# Nanobody side chains at the surface of a bacterial phosphoesterase

A glutamate on a strand of the target, a bacterial phosphoesterase, lies within reach of all three binding loops (CDRs) of the starting nanobody. Around it, hydrophobic side chains mingle with charged ones.

Target sequence: MSVKILIVSDSHGNNRNLIQAVKNMRGTMDMMIHLGDMECSPDSIRSLVECPVEMVKGNCDYGNELQGARLIEIGEHKAFITHGNRYGGELGIPTMKDIAKENGADIVMFGHSHKPVIDTKSDIVVLNPGSISRPRQDGFRPTYLVMNIEDDGRTDYVLVTL

Starting nanobody: QVQLVESGGGLVQAGGSLRLSCAASGFRSIVLPTGWYRQAPGKEREFVAAISLYKSSTYYADSVKGRFTISRDNAKNTVYLQMNSLKPEDTAVYYCAVISSVDYEDVRLIYYWGQGTQVTVSS

Predicted structure:
């Protein structure tokens, strides 16, 4: 009975693959996190699912209620989530990890780069789902992450390539 | 769709006890923090208590510490507020909420609100 969280970013106004990712979860999704650059109303993202949706504002989003960065508690974890543009994307990972440490977070989630990251080597996990629409890594296939939290608190992260 | 249904409110004498329940559907209560808020007539909605799996934490407003206890039954997907030593100033509509931020006192950072249940404490 694991908790399953869909983590996406950088949909850039094309929700075709995001809709497919939601379908692939087939009623097992407990939460969605969108890390920004949605380029559509937050409500149009919320309408795609029946579970809680957390969103942050990206550099291509404007005129809405979203914040650029948030601290959230998910199960036994605390996460610092942000689009990452204000920290320079991948170059800002040390800064984002410092902010996480200062606030008791054990996870950083960011987007912006359109390149996936799963780094579980340190006491702060660093995650980037890549782009669900406009990938920039080799192969150029859209990606998303699934965060799985087991009943005993063990957590893993799965990169899904479409 | 997420729904939060509160129950257990009512009229009670000062010094008495009530137990509020918040049954959730469309949402597993272990995913995000869940809490209780209250609103007395003519006043702003205020934080009462929250429960989170993060460090197995419970949080209470100063005005209720030692008298109220928040708890969770995961099998029933239900969060409870045990209210003891009730005072007339505890009279309010009590709302269950799914909390989006670590700042529990900021009512603007709530994912979902319940409909509320009235608690009235007579002297």

Residues are numbered sequentially along each chain, without an antibody numbering scheme. All structures and outcomes here are calculated, and none is measured. Each variant is built on, and compared with, the incumbent, meaning the best design so far. Swaps always refer to the binder.

## 1. F27L/V102L

This pair is predicted to be tolerated, ranking level with the starting design, which remains the incumbent. Leucine takes over the packing of binder F27 against target P52, and that of binder V102 against target L71, E73 and K78. Binder Y104 loses its hydrogen bond to target E73 without evident cost.

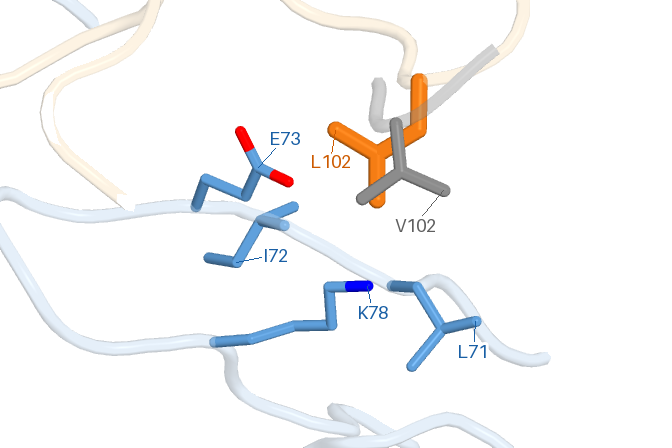
V102L beside target L71, I72, E73 and K78, with the old side chain gray, the new one orange and target residues blue. Here and below, any dashes link polar atoms that lie close in one sampled model; the text goes by what most predictions agree on, which may be fewer bonds.

## 2. Y54F/V102T/Y112H

The variant ranks lower and is dropped. Phenylalanine preserves the packing of binder Y54 but lacks the hydroxyl that bonds to the backbone of target G104. Threonine at 102 no longer reaches target K78, and histidine at 112 leaves target P52. Any of these losses could contribute.

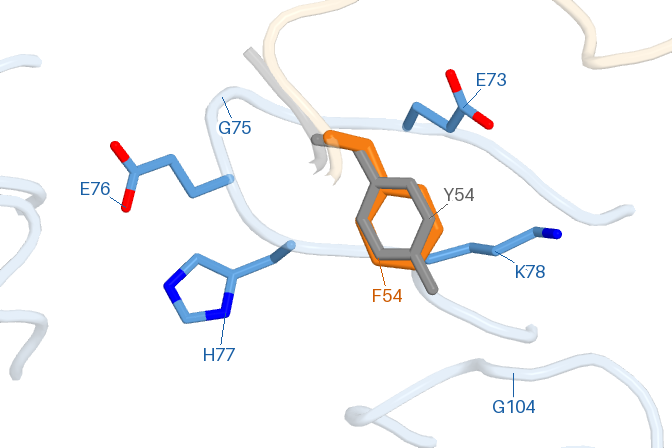
Y54F with target E73, G75, E76, H77, K78 and G104.

## 3. L53I/Y104V

Computed binding goes down, so the incumbent stands. Isoleucine rests on target G75 and E76 as leucine does, whereas valine cannot reproduce the hydrogen bond from binder Y104 to target E73. That bond also disappears harmlessly in variant 1, so its loss alone is an unconvincing explanation.

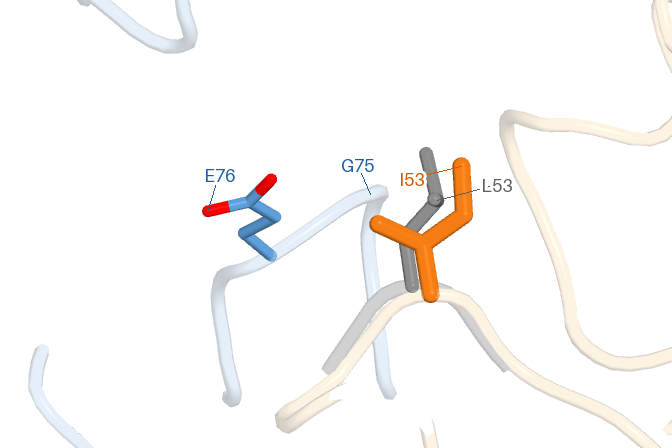
L53I against target G75 and E76.

## 4. S52N/S101L

These swaps are predicted to be severely damaging and are discarded. Binder S52 originally hydrogen-bonds to target E73, while binder S101 only grazes target R70 and L71. Both replacements are larger and might crowd the interface, but the variant cannot be placed reliably enough to tell.

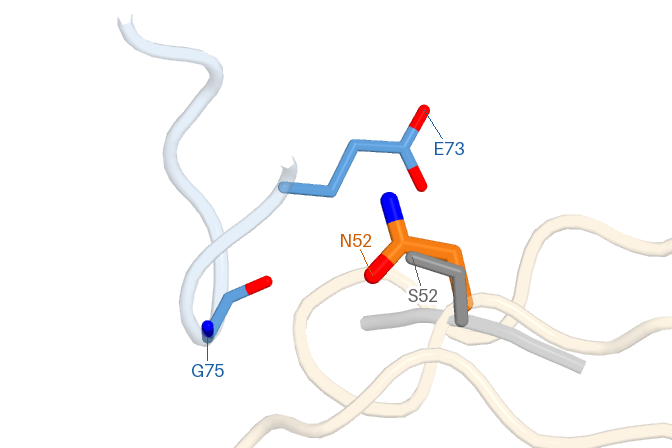
S52N near target E73 and G75, with the variant laid onto the earlier design's pose.

## 5. L32A/Y54E/S101D

The variant ranks far lower and is not kept. Alanine shortens a side chain that packs against target M31 and P52, while glutamate brings negative charge near target E73 and E76. Lost packing and repulsion are plausible causes, though the binding geometry is too uncertain to assess either, or the aspartate at 101.

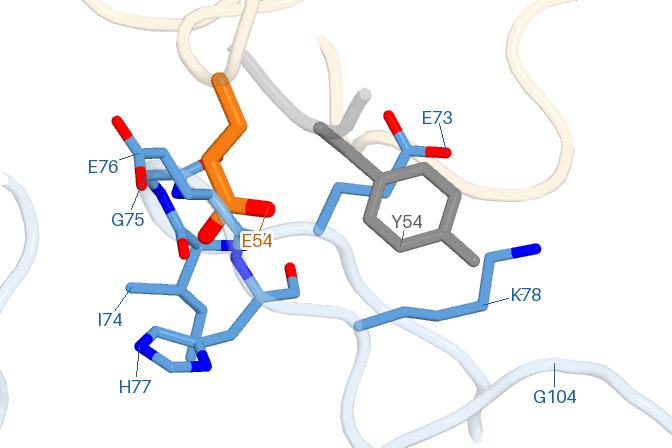
Y54E laid onto the earlier design's pose, among target E73 through K78 and G104.

## 6. V31F/Y54S

Computed binding is essentially unchanged, and the incumbent stays. Phenylalanine at 31 retains valine's contacts with target V3, D30 and M31, keeps the backbone bond to G75, and also reaches I74. Serine at 54 gives up the tyrosine's packing and hydrogen bonds. A gain may be offsetting a loss.

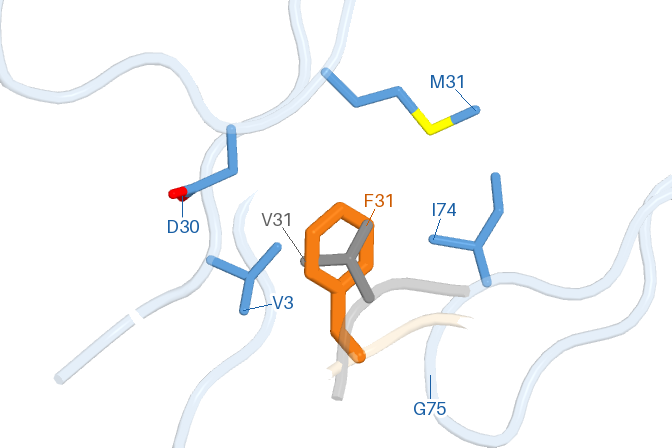
V31F with target V3, D30, M31, I74 and G75.

## 7. P33T/Y54A/Y111F

Together these are predicted to impair binding, and none is retained. Threonine at 33 turns packing against target E73 into a hydrogen bond, but alanine at 54 touches only target E76. Phenylalanine at 111, which has no hydroxyl to offer target E54, moves to target R46. Neighbouring contacts rearrange too, obscuring the cause.

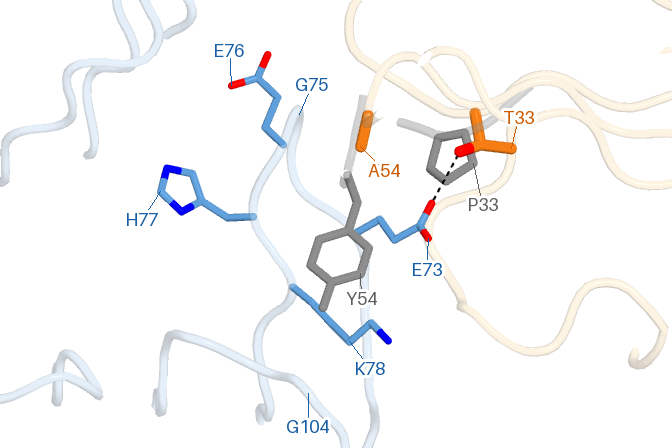
Y54A and P33T with target E73, G75, E76, H77, K78 and G104.

## 8. L32F/S101D

The pair ranks lower and is set aside. Phenylalanine at 32 meets target M31 and P52 just as leucine does, and aspartate at 101 gains a salt bridge to target R70. The contacts do not explain the decline, a reminder that a new charge pair guarantees no improvement.

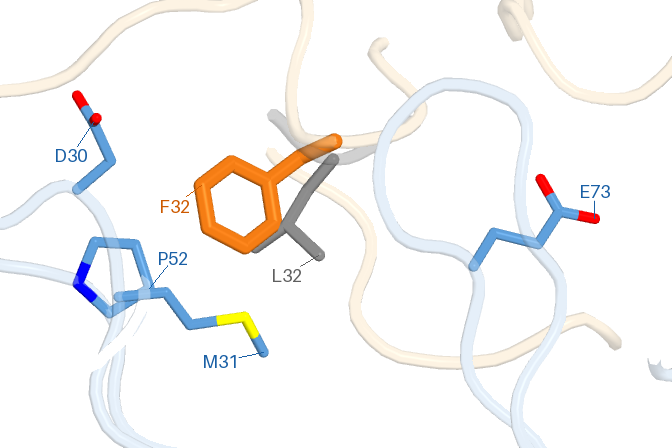
L32F beside target D30, M31, P52 and E73.

## 9. F27Y/Y111H

This combination is predicted to be advantageous and becomes the incumbent. Tyrosine at 27 keeps the contact with target P52. Histidine at 111 still hydrogen-bonds to target E54 and extends its packing to target P52 and V53. A compact polar ring may suit this junction of acidic and hydrophobic surface, although the swaps are not tested separately.

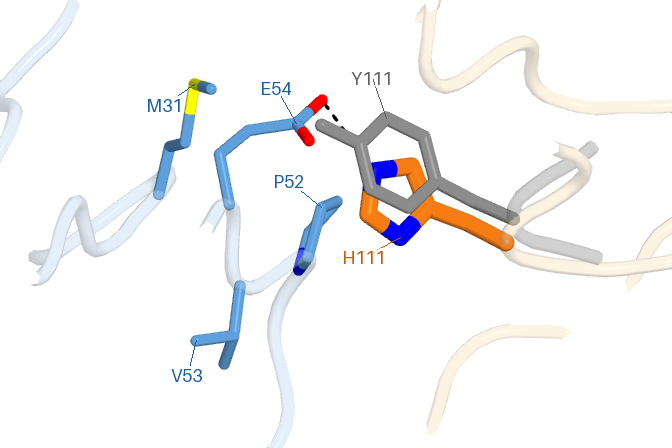
Y111H with target M31, P52, V53 and E54.

## 10. Y27F/S29F

Computed binding goes up, and the new incumbent carries both swaps alongside H111. Binder position 27 returns to phenylalanine, still against target P52. Neither serine nor phenylalanine at 29 touches the target consistently, so direct contacts leave the gain unexplained. An effect on the shape of CDR1 is conceivable.

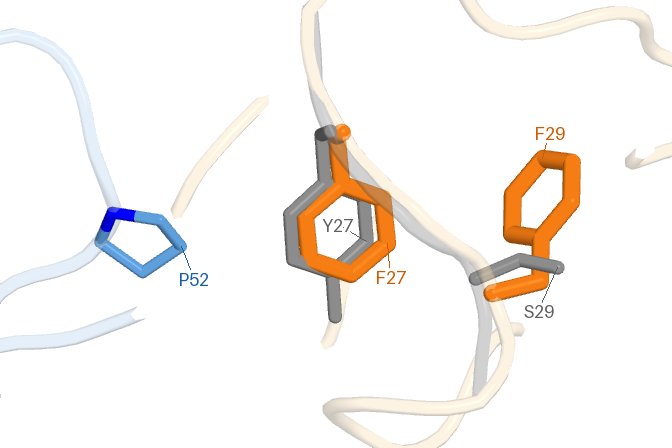
Y27F and S29F near target P52.

## 11. R28Y/S100K

A large fall in predicted binding rules out this pair. Binder R28 forms a salt bridge with target D30 and hydrogen-bonds to the backbone of target M1 and S2, whereas tyrosine merely packs on M1. Lysine at 100 forfeits serine's side-chain bonds to target E54 and R70 and approaches the like-charged target R46. Both changes look electrostatically unfavorable.

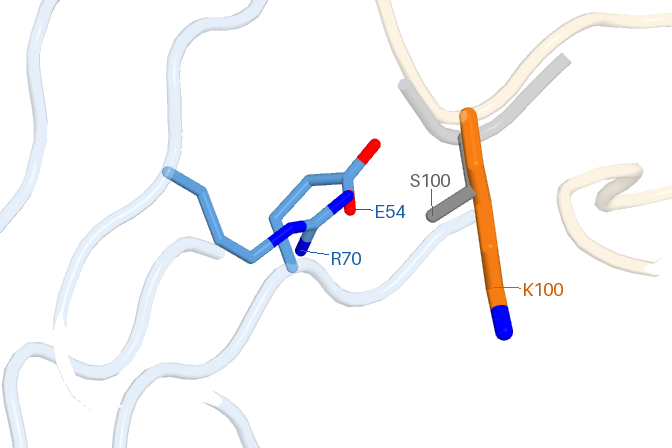
S100K beside target E54 and R70.

## 12. V31F/V102T/I110V

The variant is predicted to improve binding, and all three swaps pass into the incumbent. Phenylalanine at 31 again reaches target I74, this time with binder Y54 intact. Threonine at 102 packs on target L71 and E73 and hydrogen-bonds to the L71 backbone through both main chain and side chain. Position 110 makes no lasting contact before or after.

Elsewhere, binder L32 gains target I74 and binder Y59 bonds to target E73, while some CDR1 contacts lapse. Fuller hydrophobic packing and backbone pairing may share the credit, but V102T also appears in the lower-ranking variant 2, so context seems to matter.

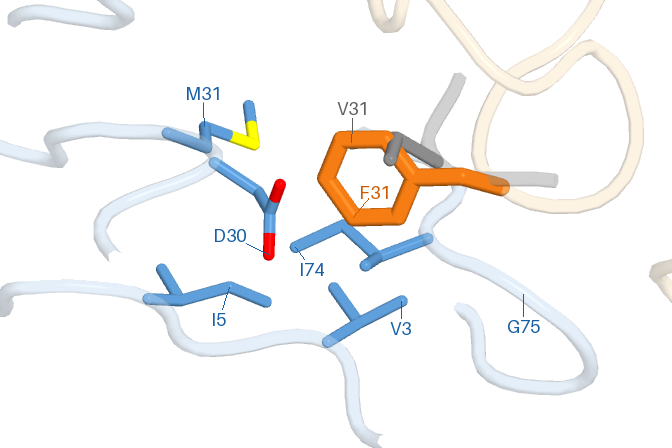
V31F with target V3, I5, D30, M31, I74 and G75.

## 13. S100R/Y112S

This variant ranks far below the incumbent and is abandoned. Arginine at 100 replaces serine's hydrogen bond to target E54 with a salt bridge, but lies close to target R46 and R70. As with lysine, repulsion may be responsible. Serine at 112 also loses the tyrosine's packing on target P52 and its bond to the backbone of target E50.

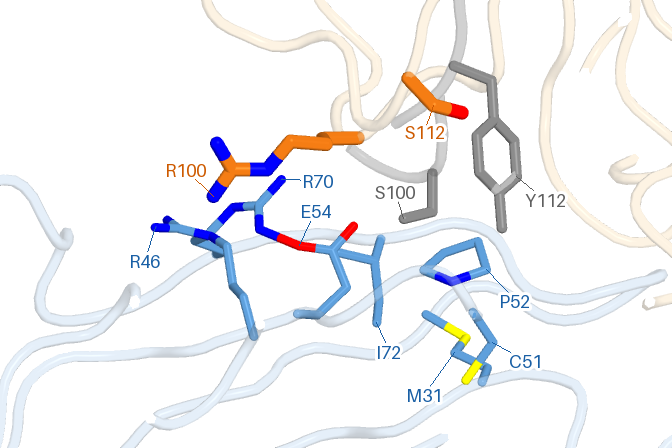
S100R and Y112S with target M31, R46, C51, P52, E54, R70 and I72.

## 14. R28K/Y104F

Both swaps together are predicted to be tolerated, without displacing the incumbent. Binder R28 now pairs with target D151, while lysine pairs with target D30 and bonds to the backbone of target S2. Either acid thus seems an acceptable partner. Phenylalanine at 104 loses the hydrogen bond to target E73, again suggesting that this bond is dispensable.

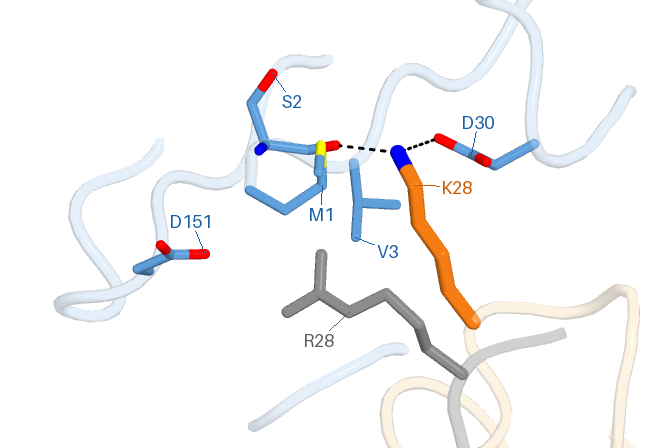
R28K among target M1, S2, V3, D30 and D151.

## 15. R28I/P33F

Computed binding drops sharply, and the incumbent is retained. Isoleucine removes the charge that pairs with target D151, and phenylalanine puts a bulky ring where binder P33 packs on target E73. No dependable pose emerges, so lost attraction and crowding remain conjectures.

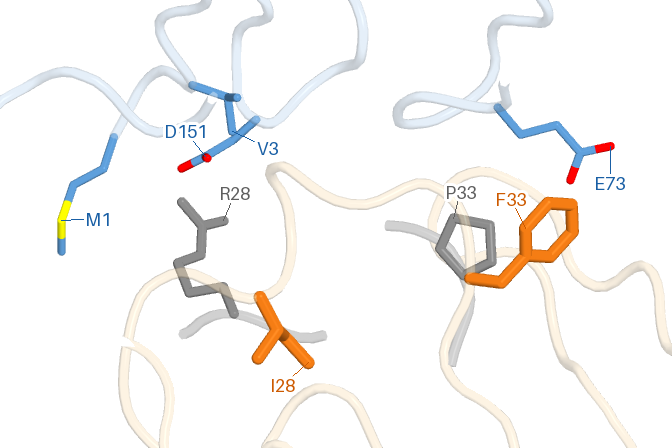
R28I and P33F laid onto the earlier design's pose, near target M1, V3, E73 and D151.

## 16. F31I/Y54S/Y59H

These swaps are predicted to be damaging and are not adopted. Isoleucine at 31 misses target M31 and I74, serine at 54 only brushes the surface that tyrosine covers, and histidine at 59 loses the bond to target E73. Unlike variant 6, this one has no F31 that might compensate for the missing Y54.

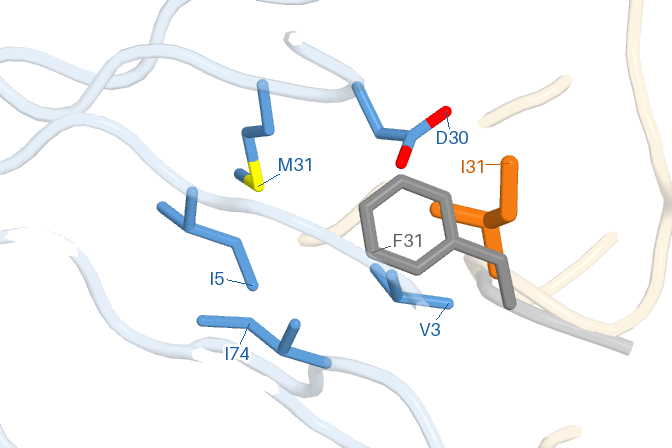
F31I with target V3, I5, D30, M31 and I74.

## The final design

The best design is variant 12, which differs from the start by S29F/V31F/V102T/I110V/Y111H. It ranks far higher than the starting nanobody, and its interface is predicted with confidence.

Final nanobody: QVQLVESGGGLVQAGGSLRLSCAASGFRFIFLPTGWYRQAPGKEREFVAAISLYKSSTYYADSVKGRFTISRDNAKNTVYLQMNSLKPEDTAVYYCAVISSTDYEDVRLVHYWGQGTQVTVSS

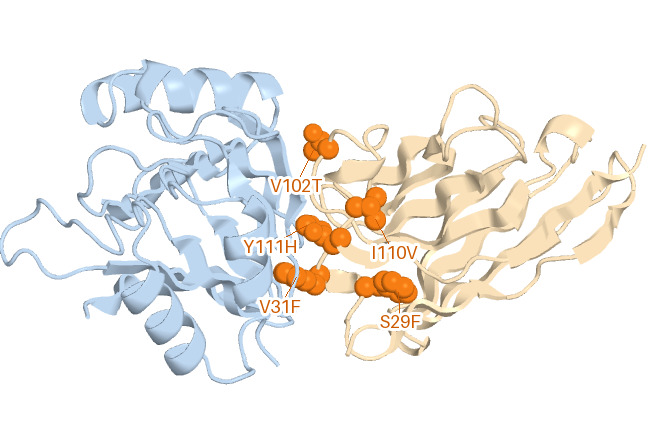
The final complex, with the target pale blue, the binder pale orange and side chains that differ from the start as orange spheres.

## What the target wants from a binder

The predictions favor hydrophobic coverage of target V3, M31, P52 and I74, supplied by phenylalanine at binder position 31 and leucine at 32. Beside them, position 28 appears to need a positive side chain, arginine or lysine, for target D30 or D151.

Around target E73, the favored arrangement has binder P33 packing against the glutamate and binder S52 and Y59 donating hydrogen bonds, while the bond from Y104 seems optional. Binder L53 rests on the adjacent loop, and Y54 spans target E73, H77 and K78 and bonds to the backbone at G75 and G104. In CDR3, the models favor small hydroxyl residues at 100 and 102, which pair with the target strand, histidine at 111 for target E54, and tyrosine at 112 for target E50 and P52.

Changes to avoid, on these predictions, are positive charge at binder position 100, loss of charge at 28, and replacement of Y54 or Y112. Larger residues at 33 and 52 and substitutions at 32 and 101 also warrant caution. Because every variant combines swaps, each of these preferences is an inference.